# Designing a nanobody against a DUF1844 protein

An exposed phenylalanine marks this largely helical site on a DUF1844 domain-containing protein from Acidobacteriota. Its ring offers a hydrophobic surface between a glutamate and an aspartate.

Target sequence: MFDRQQAESAGPTPASTATSESPSNSASRAGSAEAPTFIGFVAGLVHSAATYLGLAPNPASGKTEVDLKAAQQMIEILSMLERKTKGNLTPEEERFLQNSLTDLRLTYVRVATSQR

Starting nanobody (VHH): QVQLVESGGGSVQAGGSLRLSCAASGSTFALRVMGWFRQAPGKEREGVAALNTRDGSTYYANSVKGRFTVSLDNAKNTVYLQMNSLKPEDTALYYCAASFLSLSPEYFRFYVSYWGQGTQVTVSA

Folding the sequences together gives this model.
């Protein structure tokens, strides 16, 4: 569900199957999409946090920018999810969430100390 | 940001071997998955192989299992794809790809953060 144009990071060849889906009339197919997974949902949040940390281009602007306040907020959301889901995750889900939080927190500190 | 540069493509007869290389530069500390995609003419791009840089786990498309091996040289920030027992249906443009998400490879295609420009592999009968 991330982007039907999610394959938009597909390099120079048009990822015409990616997308657009538009977010709008695609609604006519929204109810038939594959069921969301916890890993897929968390991966989207981690990607957003990493984008705010300057690790990836902002999808809207195509530019790599840092927004530490937004990054911190995403990390706090992920931390809250870790607490709320404790005891209810598969080992793979738990490992992904924990590793992602560790990596994001370390990256946050690295980026924050390089900002003025 | 990260740049990915592929090399090693070329032409080979069926049954032959090739080794692709992808050198990463830039903010490579952030990369958590690296791997390879391919696109044959008239077909959708598909994932081929991926490697998690933290735990070394790997994934392969069913069509290449047992024939292709992905590996990483951390010192050179370079991922390799060793392709053995090549078949004409392996003919495609091969792209290096990388992500900063520590995911199983089934999600890699949704969260590719960086793409290379691609290197052509042609396998003749």
């Amino acid at each position: 569900m991330f982007d039907r144009q999610q394959a938009e990071s597909a390099g120079p060849t048009p990822a015409s199957t990616a997308t657009s889906e538009s977010p709008s009339n695609s609604a006519s197919r929204a109810g038939s999409a594959e069921a969301p997974t916890f890993i897929g949902f968390v991966a989207g949040l981690v990607h957003s946090a990493a984008t705010y940390l300057g690790l990836a281009p902002n999808p809207a602007s195509g530019k790599t920018e840092v927004d530490l306040k937004a990054a911190q907020q995403m990390i706090e959301i992920l931390s809250m999810l870790e607490r709320k889901t404790k005891g209810n995750l598969t080992p793979e889900e738990e490992r992904f969430l924990q590793n992602s939080l560790t990596d994001l927190r370390l990256t946050y500190v690295r980026v924050a100390t390089s900002q003025r | 940001q990260v740049q990915l540069v592929e090399s090693g493509g070329g032409s080979v007869q069926a049954g032959g071997s090739l080794r692709l290389s992808c050198a990463a530069s830039g903010s490579t500390f952030a990369l958590r998955v690296m791997g390879w995609f391919r696109q044959a003419p008239g077909k959708e791009r598909e994932g081929v192989a991926a490697l998690n840089t933290r735990d070394g786990s790997t994934y392969y498309a069913n069509s290449v299992k047992g024939r292709f091996t992905v590996s990483l040289d951390n010192a050179k920030n370079t991922v390799y794809l060793q392709m053995n027992s090549l078949k004409p249906e392996d003919t495609a443009l091969y792209y290096c790809a990388a992500s900063f998400l520590s995911l199983s490879p089934e999600y890699f295609r949704f969260y590719v953060s960086y793409w290379g420009q691609g290197t052509q592999v042609t396998v003749s009968a």

Every structure and effect described here is computed, not measured. Numbering runs sequentially along each chain and follows no antibody scheme.

At the start, the binder's CDR3 sets Leu103 against that phenylalanine, target Phe96, while binder Phe100, Leu101 and Tyr111 cover a patch running from target Ala43 to Ala56. Binder Arg32 (CDR1) and Arg54 (CDR2) form salt bridges with target Asp103. Each mutant is made from, and compared with, the template, meaning the best design so far.

## 1. Ser102 to Met and Leu103 to Tyr

When Ser102 to Met and Leu103 to Tyr are applied in CDR3, contact with the target is predicted to weaken. In the template, Ser102 grazes target Phe96 and Asn99, and Leu103 rests on Phe96. The mutant cannot be placed reliably. The larger side chains may crowd the helix, but neither can be blamed alone, and both changes are dropped.

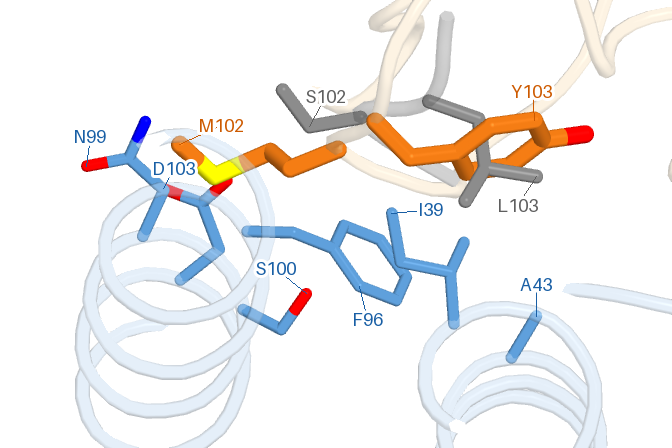
Ser102 to Met and Leu103 to Tyr overlaid on the template's pose near target Phe96 and Asn99, with old side chains gray, new ones orange and target residues blue. Each close-up shows one of several predicted models, with close polar atoms joined by dashes; only those that persist from model to model count as bonds in the text.

## 2. Arg32 to Lys

If Arg32 to Lys is introduced into CDR1, predicted binding stays about the same. Lysine still touches target Asp103 but loses the salt bridge. The binder shifts, bringing its Gln1 against target Thr64 and its Arg54 into a hydrogen bond with target Asn99, which may compensate. The template keeps arginine.

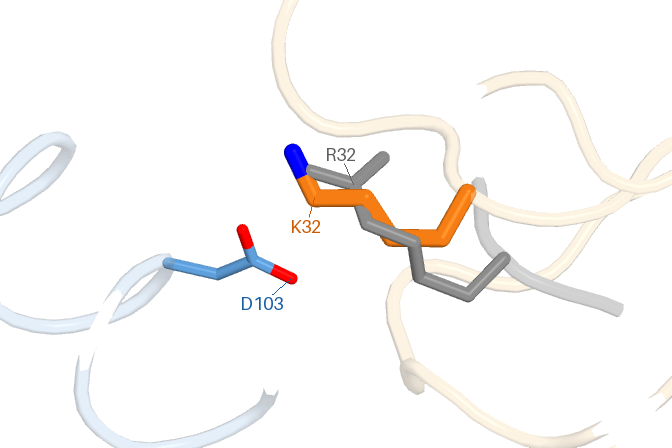
Arg32 to Lys beside target Asp103.

## 3. Ser104 to Ala and Tyr107 to Glu

If Ser104 to Ala and Tyr107 to Glu are engineered into CDR3, the target is expected to find the binder a tighter partner. The local contacts do not explain this: position 104 loses its hydrogen bond to target Glu92, and position 107 trades a faint touch on target Ile39 for a like charge near Glu92. The gain may come from a shifted pose, in which binder Gln1 forms a backbone hydrogen bond with target Gly54. Both changes enter the template, their separate effects unknown.

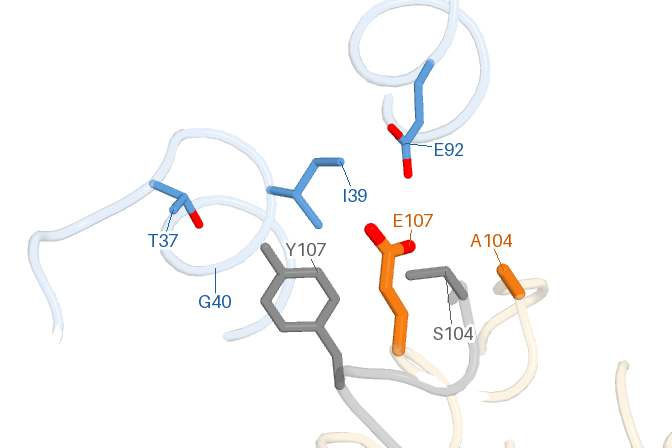
Ser104 to Ala and Tyr107 to Glu, with target Ile39 and Glu92.

## 4. Ser102 to Pro

When Ser102 to Pro is applied, the modelled interaction strengthens. Serine only brushes target Phe96, whereas proline, with the binder repositioned, lies against Phe96, Asn99 and Ser100. Its compact ring probably fits the helix surface and may also stiffen CDR3. This mutant becomes the template.

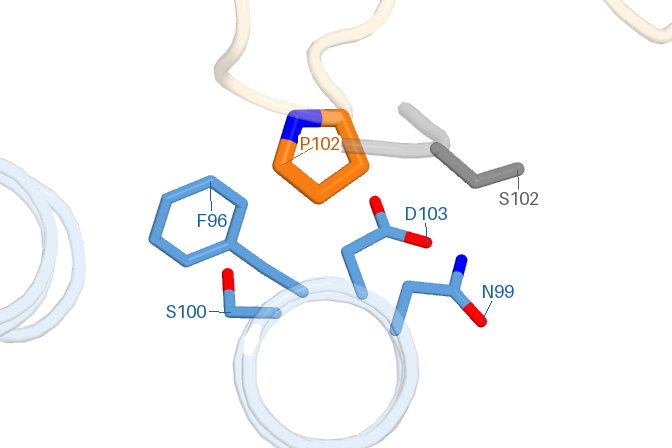
Ser102 to Pro among target Phe96, Asn99 and Ser100.

## 5. Phe100 to Ile

If Phe100 to Ile is introduced into CDR3, binding is predicted to weaken greatly. The phenyl ring lies against target His47, Ala50 and Leu55, and without it no dependable arrangement emerges. Isoleucine is also hydrophobic, but presumably lacks the reach and flat face to span this patch. Phe100 stays.

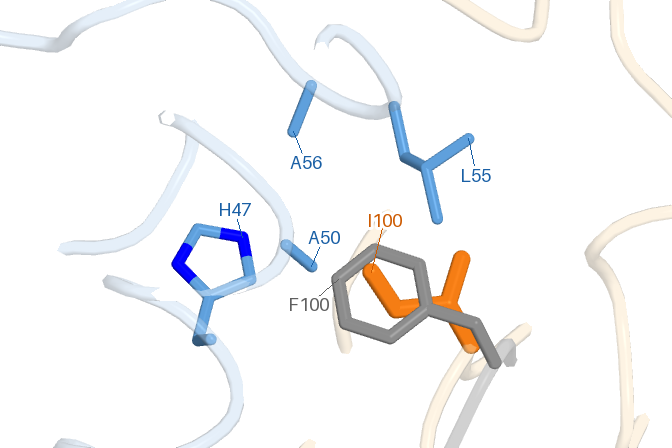
Phe100 to Ile near target His47, Ala50 and Leu55.

## 6. Pro102 to Leu

With Pro102 to Leu engineered in, the binder is expected to be a far looser partner. Proline nestles against target Phe96, Asn99 and Ser100, while the leucine mutant has no well-defined position. Hydrophobicity alone seems insufficient, pointing to proline's compactness or backbone constraint. The template keeps proline.

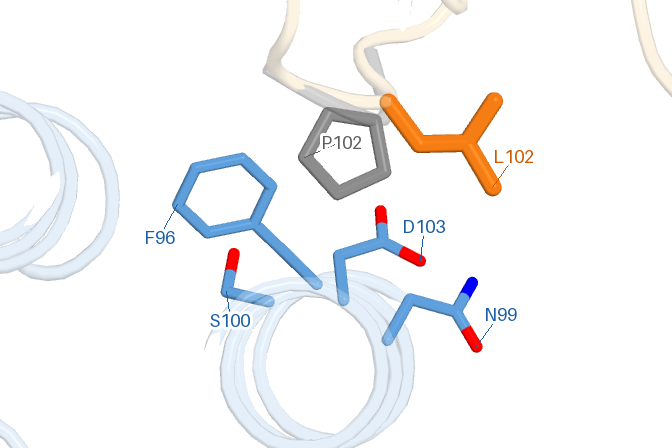
Pro102 to Leu overlaid on the template's pose, with target Phe96, Asn99 and Ser100.

## 7. Pro102 to Gln and Arg109 to His

When Pro102 to Gln and Arg109 to His are applied in CDR3, predicted binding weakens sharply. The template's Arg109 only skims target Ser26, and the mutant's placement is uncertain. Losing proline's fit around target Phe96 is the likelier cause, given mutant 6, though the histidine may contribute. Neither change is kept.

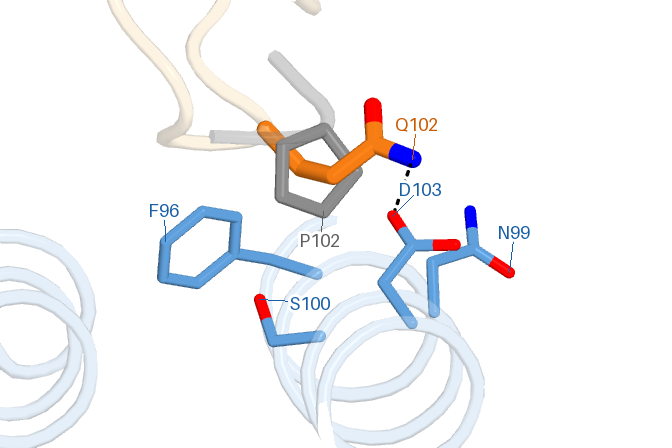
Pro102 to Gln near target Phe96, Asn99 and Ser100.

## 8. Val112 to Lys

If Val112 to Lys is introduced into CDR3, binding is expected to fall steeply. Valine has no stable contact with the target and the mutant cannot be positioned with confidence, so contacts offer no explanation. An effect on the loop's shape is possible. Valine remains.

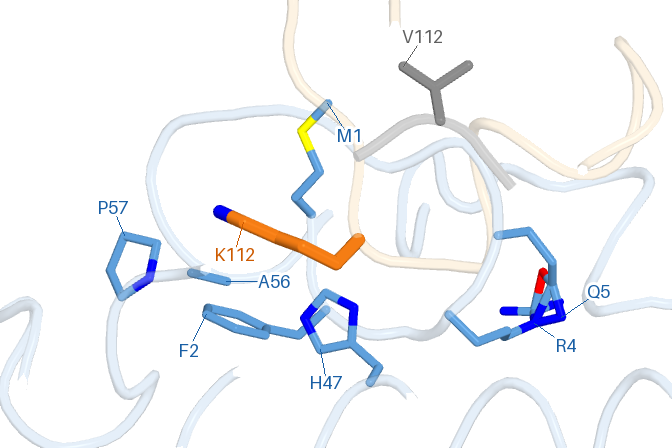
Val112 to Lys overlaid on the template's pose, with target His47, Ala56 and Pro57.

## 9. Ser113 to Leu

If Ser113 to Leu is engineered into CDR3, the target is predicted to find the binder a looser partner. Serine makes no lasting contact, whereas leucine reaches target His47. However, the binder moves and its Gln1 loses a hydrogen bond to target Thr64, so the new contact may cost more than it brings. The change is dropped.

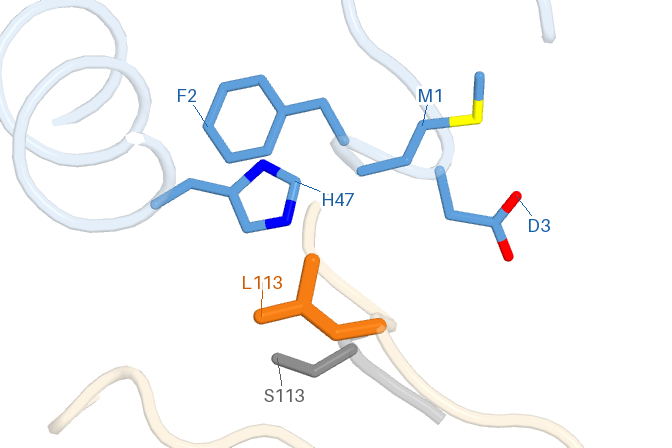
Ser113 to Leu with target Met1, Phe2, Asp3 and His47.

## 10. Tyr114 to Phe

When Tyr114 to Phe is applied in CDR3, contact with the target is expected to weaken. Removing the hydroxyl removes a hydrogen bond to the backbone of target Leu55, which the ring now only grazes. The pose shifts and binder Gln1 loses its packing against target Thr64, suggesting that the hydroxyl helps locate the binder on this target loop. Tyrosine stays.

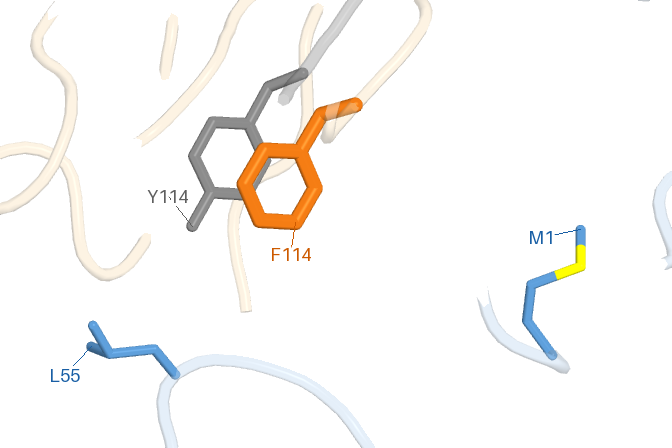
Tyr114 to Phe beside target Leu55 and Met1.

## 11. Leu101 to Phe and Leu103 to Pro

If Leu101 to Phe and Leu103 to Pro are introduced, computed binding becomes much weaker. Both leucines lean on target Phe96 in the template, and Leu101 also meets target Ala43 and Val46. The mutant finds no convincing placement. The phenyl ring may be too bulky, or proline may distort CDR3, but the two effects cannot be separated. Both leucines remain.

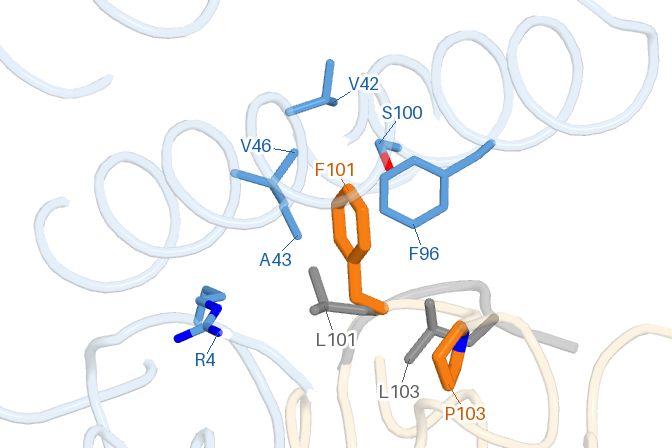
Leu101 to Phe and Leu103 to Pro overlaid on the template's pose, with target Ala43, Val46 and Phe96.

## 12. Tyr111 to Trp

Engineering Tyr111 to Trp into CDR3 is predicted to give the target a looser partner. Tyrosine covers target Gly40 and Ala43, while tryptophan, in a shifted pose, keeps only Ala43. These small residues leave a shallow helix surface that seems to suit the smaller ring. The template keeps tyrosine.

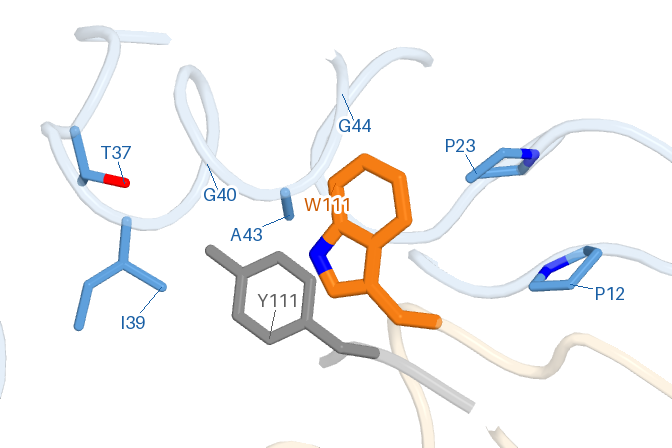
Tyr111 to Trp near target Ile39, Gly40 and Ala43.

## 13. Phe110 to Lys and Val112 to Pro

When Phe110 to Lys and Val112 to Pro are applied in CDR3, predicted binding persists about unchanged. Phe110's contact with target Ala30, outside the main site, disappears as the binder shifts, and neither new residue engages the target steadily. That contact appears dispensable, at least in this pairing. The template stays as it is.

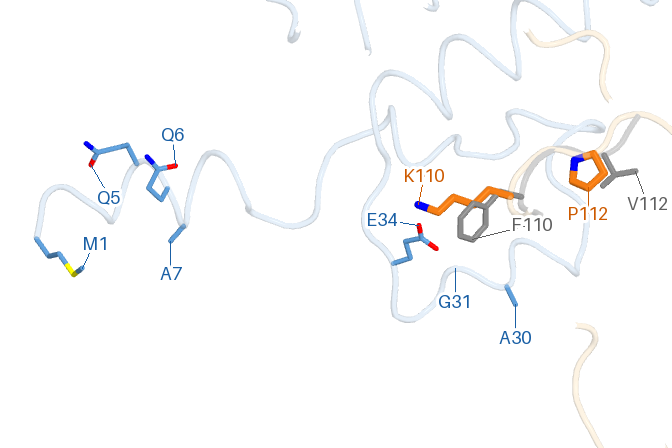
Phe110 to Lys and Val112 to Pro, with target Gln5, Ala30 and Glu34.

## 14. Arg32 to Tyr and Leu101 to Val

If Arg32 to Tyr and Leu101 to Val are introduced, binding is expected to weaken severely. No trustworthy complex emerges. Tyrosine cannot form arginine's salt bridge with target Asp103, and valine may be too short to span target Ala43, Val46 and Phe96. Either or both could be responsible, and neither is kept.

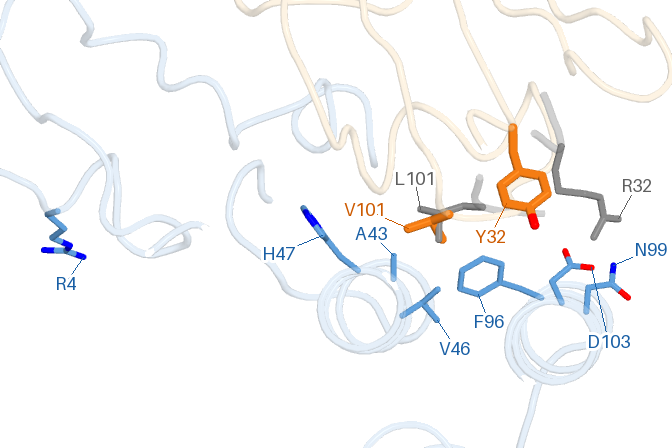
Arg32 to Tyr and Leu101 to Val, with target Ala43, Val46, Phe96 and Asp103.

## 15. Phe110 to Gln and Val112 to Ser

If Phe110 to Gln and Val112 to Ser are engineered in, the target is predicted to find the binder a much looser partner. As in mutant 13, the pose shifts, the contact with target Ala30 goes and neither new residue holds the target, so these contacts do not explain the difference. Together with mutant 8, this hints that the loop prefers a nonpolar residue at 112, although Gln110 may share the blame. Both changes are dropped.

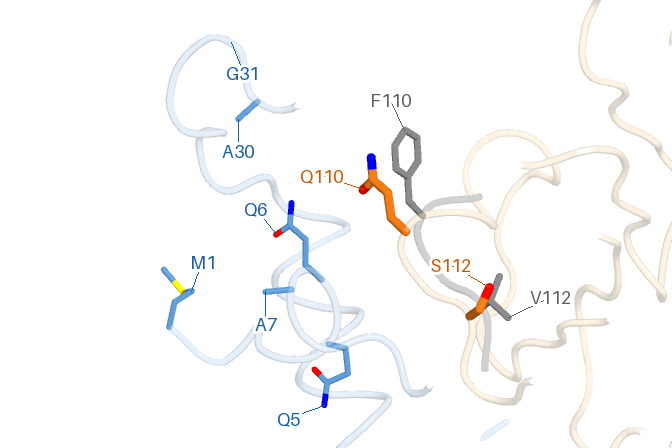
Phe110 to Gln and Val112 to Ser, with target Gln5, Ala30 and Gly31.

## 16. Glu107 to Val

When Glu107 to Val is applied, modelled binding holds about level. In the current template, Glu107 no longer has a consistent target contact, and valine makes none despite a shift in pose. Simply removing the negative charge seems to gain nothing, and the template is unchanged.

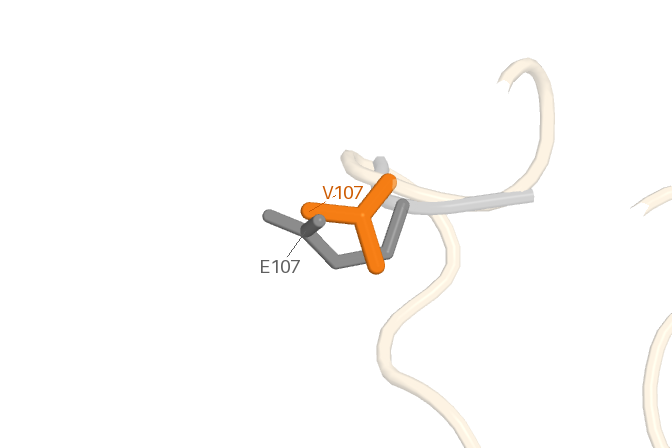
Glu107 to Val, with no target residue close enough to draw.

## 17. Ser113 to Gly

If Ser113 to Gly is introduced, binding is predicted to weaken. Neither residue contacts the target steadily, yet the binder shifts, its Phe100 leaving target Leu55 and its Tyr111 leaving target Gly40. Since leucine also fares worse here, serine may support the loop's shape by being neither bulky nor too flexible. It is retained.

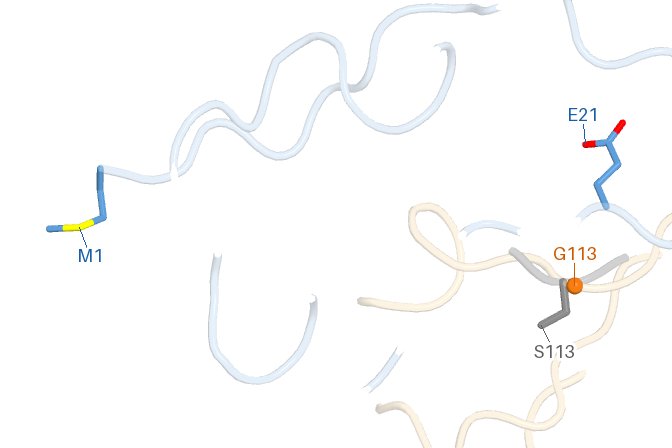
Ser113 to Gly with target Met1 and Glu21.

## 18. Glu107 to Lys

If Glu107 to Lys is engineered in, the target is expected to find the binder a tighter partner. The pose adjusts, and lysine forms a salt bridge with target Glu92 where glutamate has no steady contact. Because valine makes little difference, the gain probably comes from adding a positive charge on a long side chain. The change is kept.

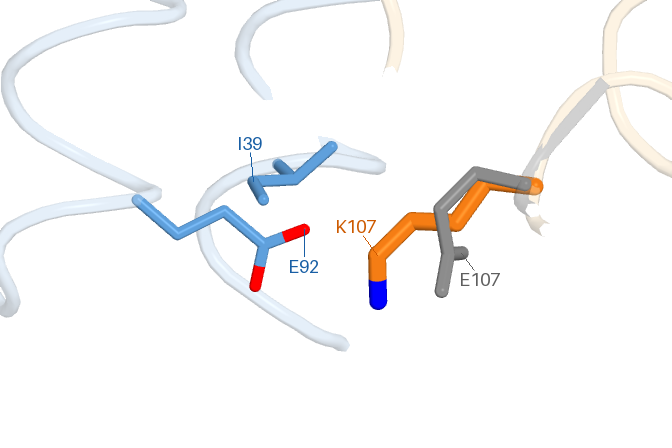
Glu107 to Lys with target Ile39 and Glu92.

## The resulting design

Mutant 18 is the best design overall, carrying Ser102 to Pro, Ser104 to Ala and Tyr107 to Lys relative to the start. Its predicted binding is far better than the starting nanobody's, and its modelled interface is moderately confident.

Final sequence: QVQLVESGGGSVQAGGSLRLSCAASGSTFALRVMGWFRQAPGKEREGVAALNTRDGSTYYANSVKGRFTVSLDNAKNTVYLQMNSLKPEDTALYYCAASFLPLAPEKFRFYVSYWGQGTQVTVSA

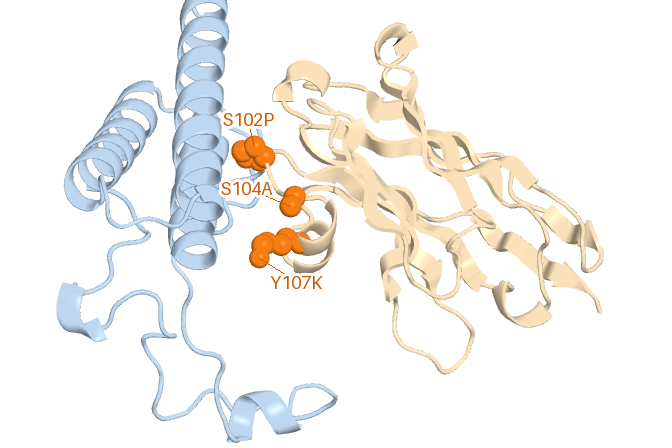
The whole final complex, with the target pale blue, the binder pale orange and side chains that differ from the start as orange spheres.

## What this target wants from a binder

The predictions favor a closely fitted hydrophobic CDR3. Binder position 100 suits an aromatic ring over target His47, Ala50 and Leu55. Leucines at 101 and 103, with a compact proline between them, gather around target Phe96, and tyrosine at 111 covers target Gly40 and Ala43.

Around this core, they favor positive side chains facing the target's acids: Lys107 for Glu92, and Arg32, or about equally lysine, for Asp103. Hydrogen bonds from binder Tyr114 and framework Gln1 reach the target loop around Gly54 and Leu55.

The predictions argue against replacing Pro102 with longer side chains, resizing the core hydrophobic residues or removing the Tyr114 hydroxyl. They also disfavor lysine, and possibly other polar residues, at 112, and leucine or glycine at 113, even though neither position steadily touches the target in the final design.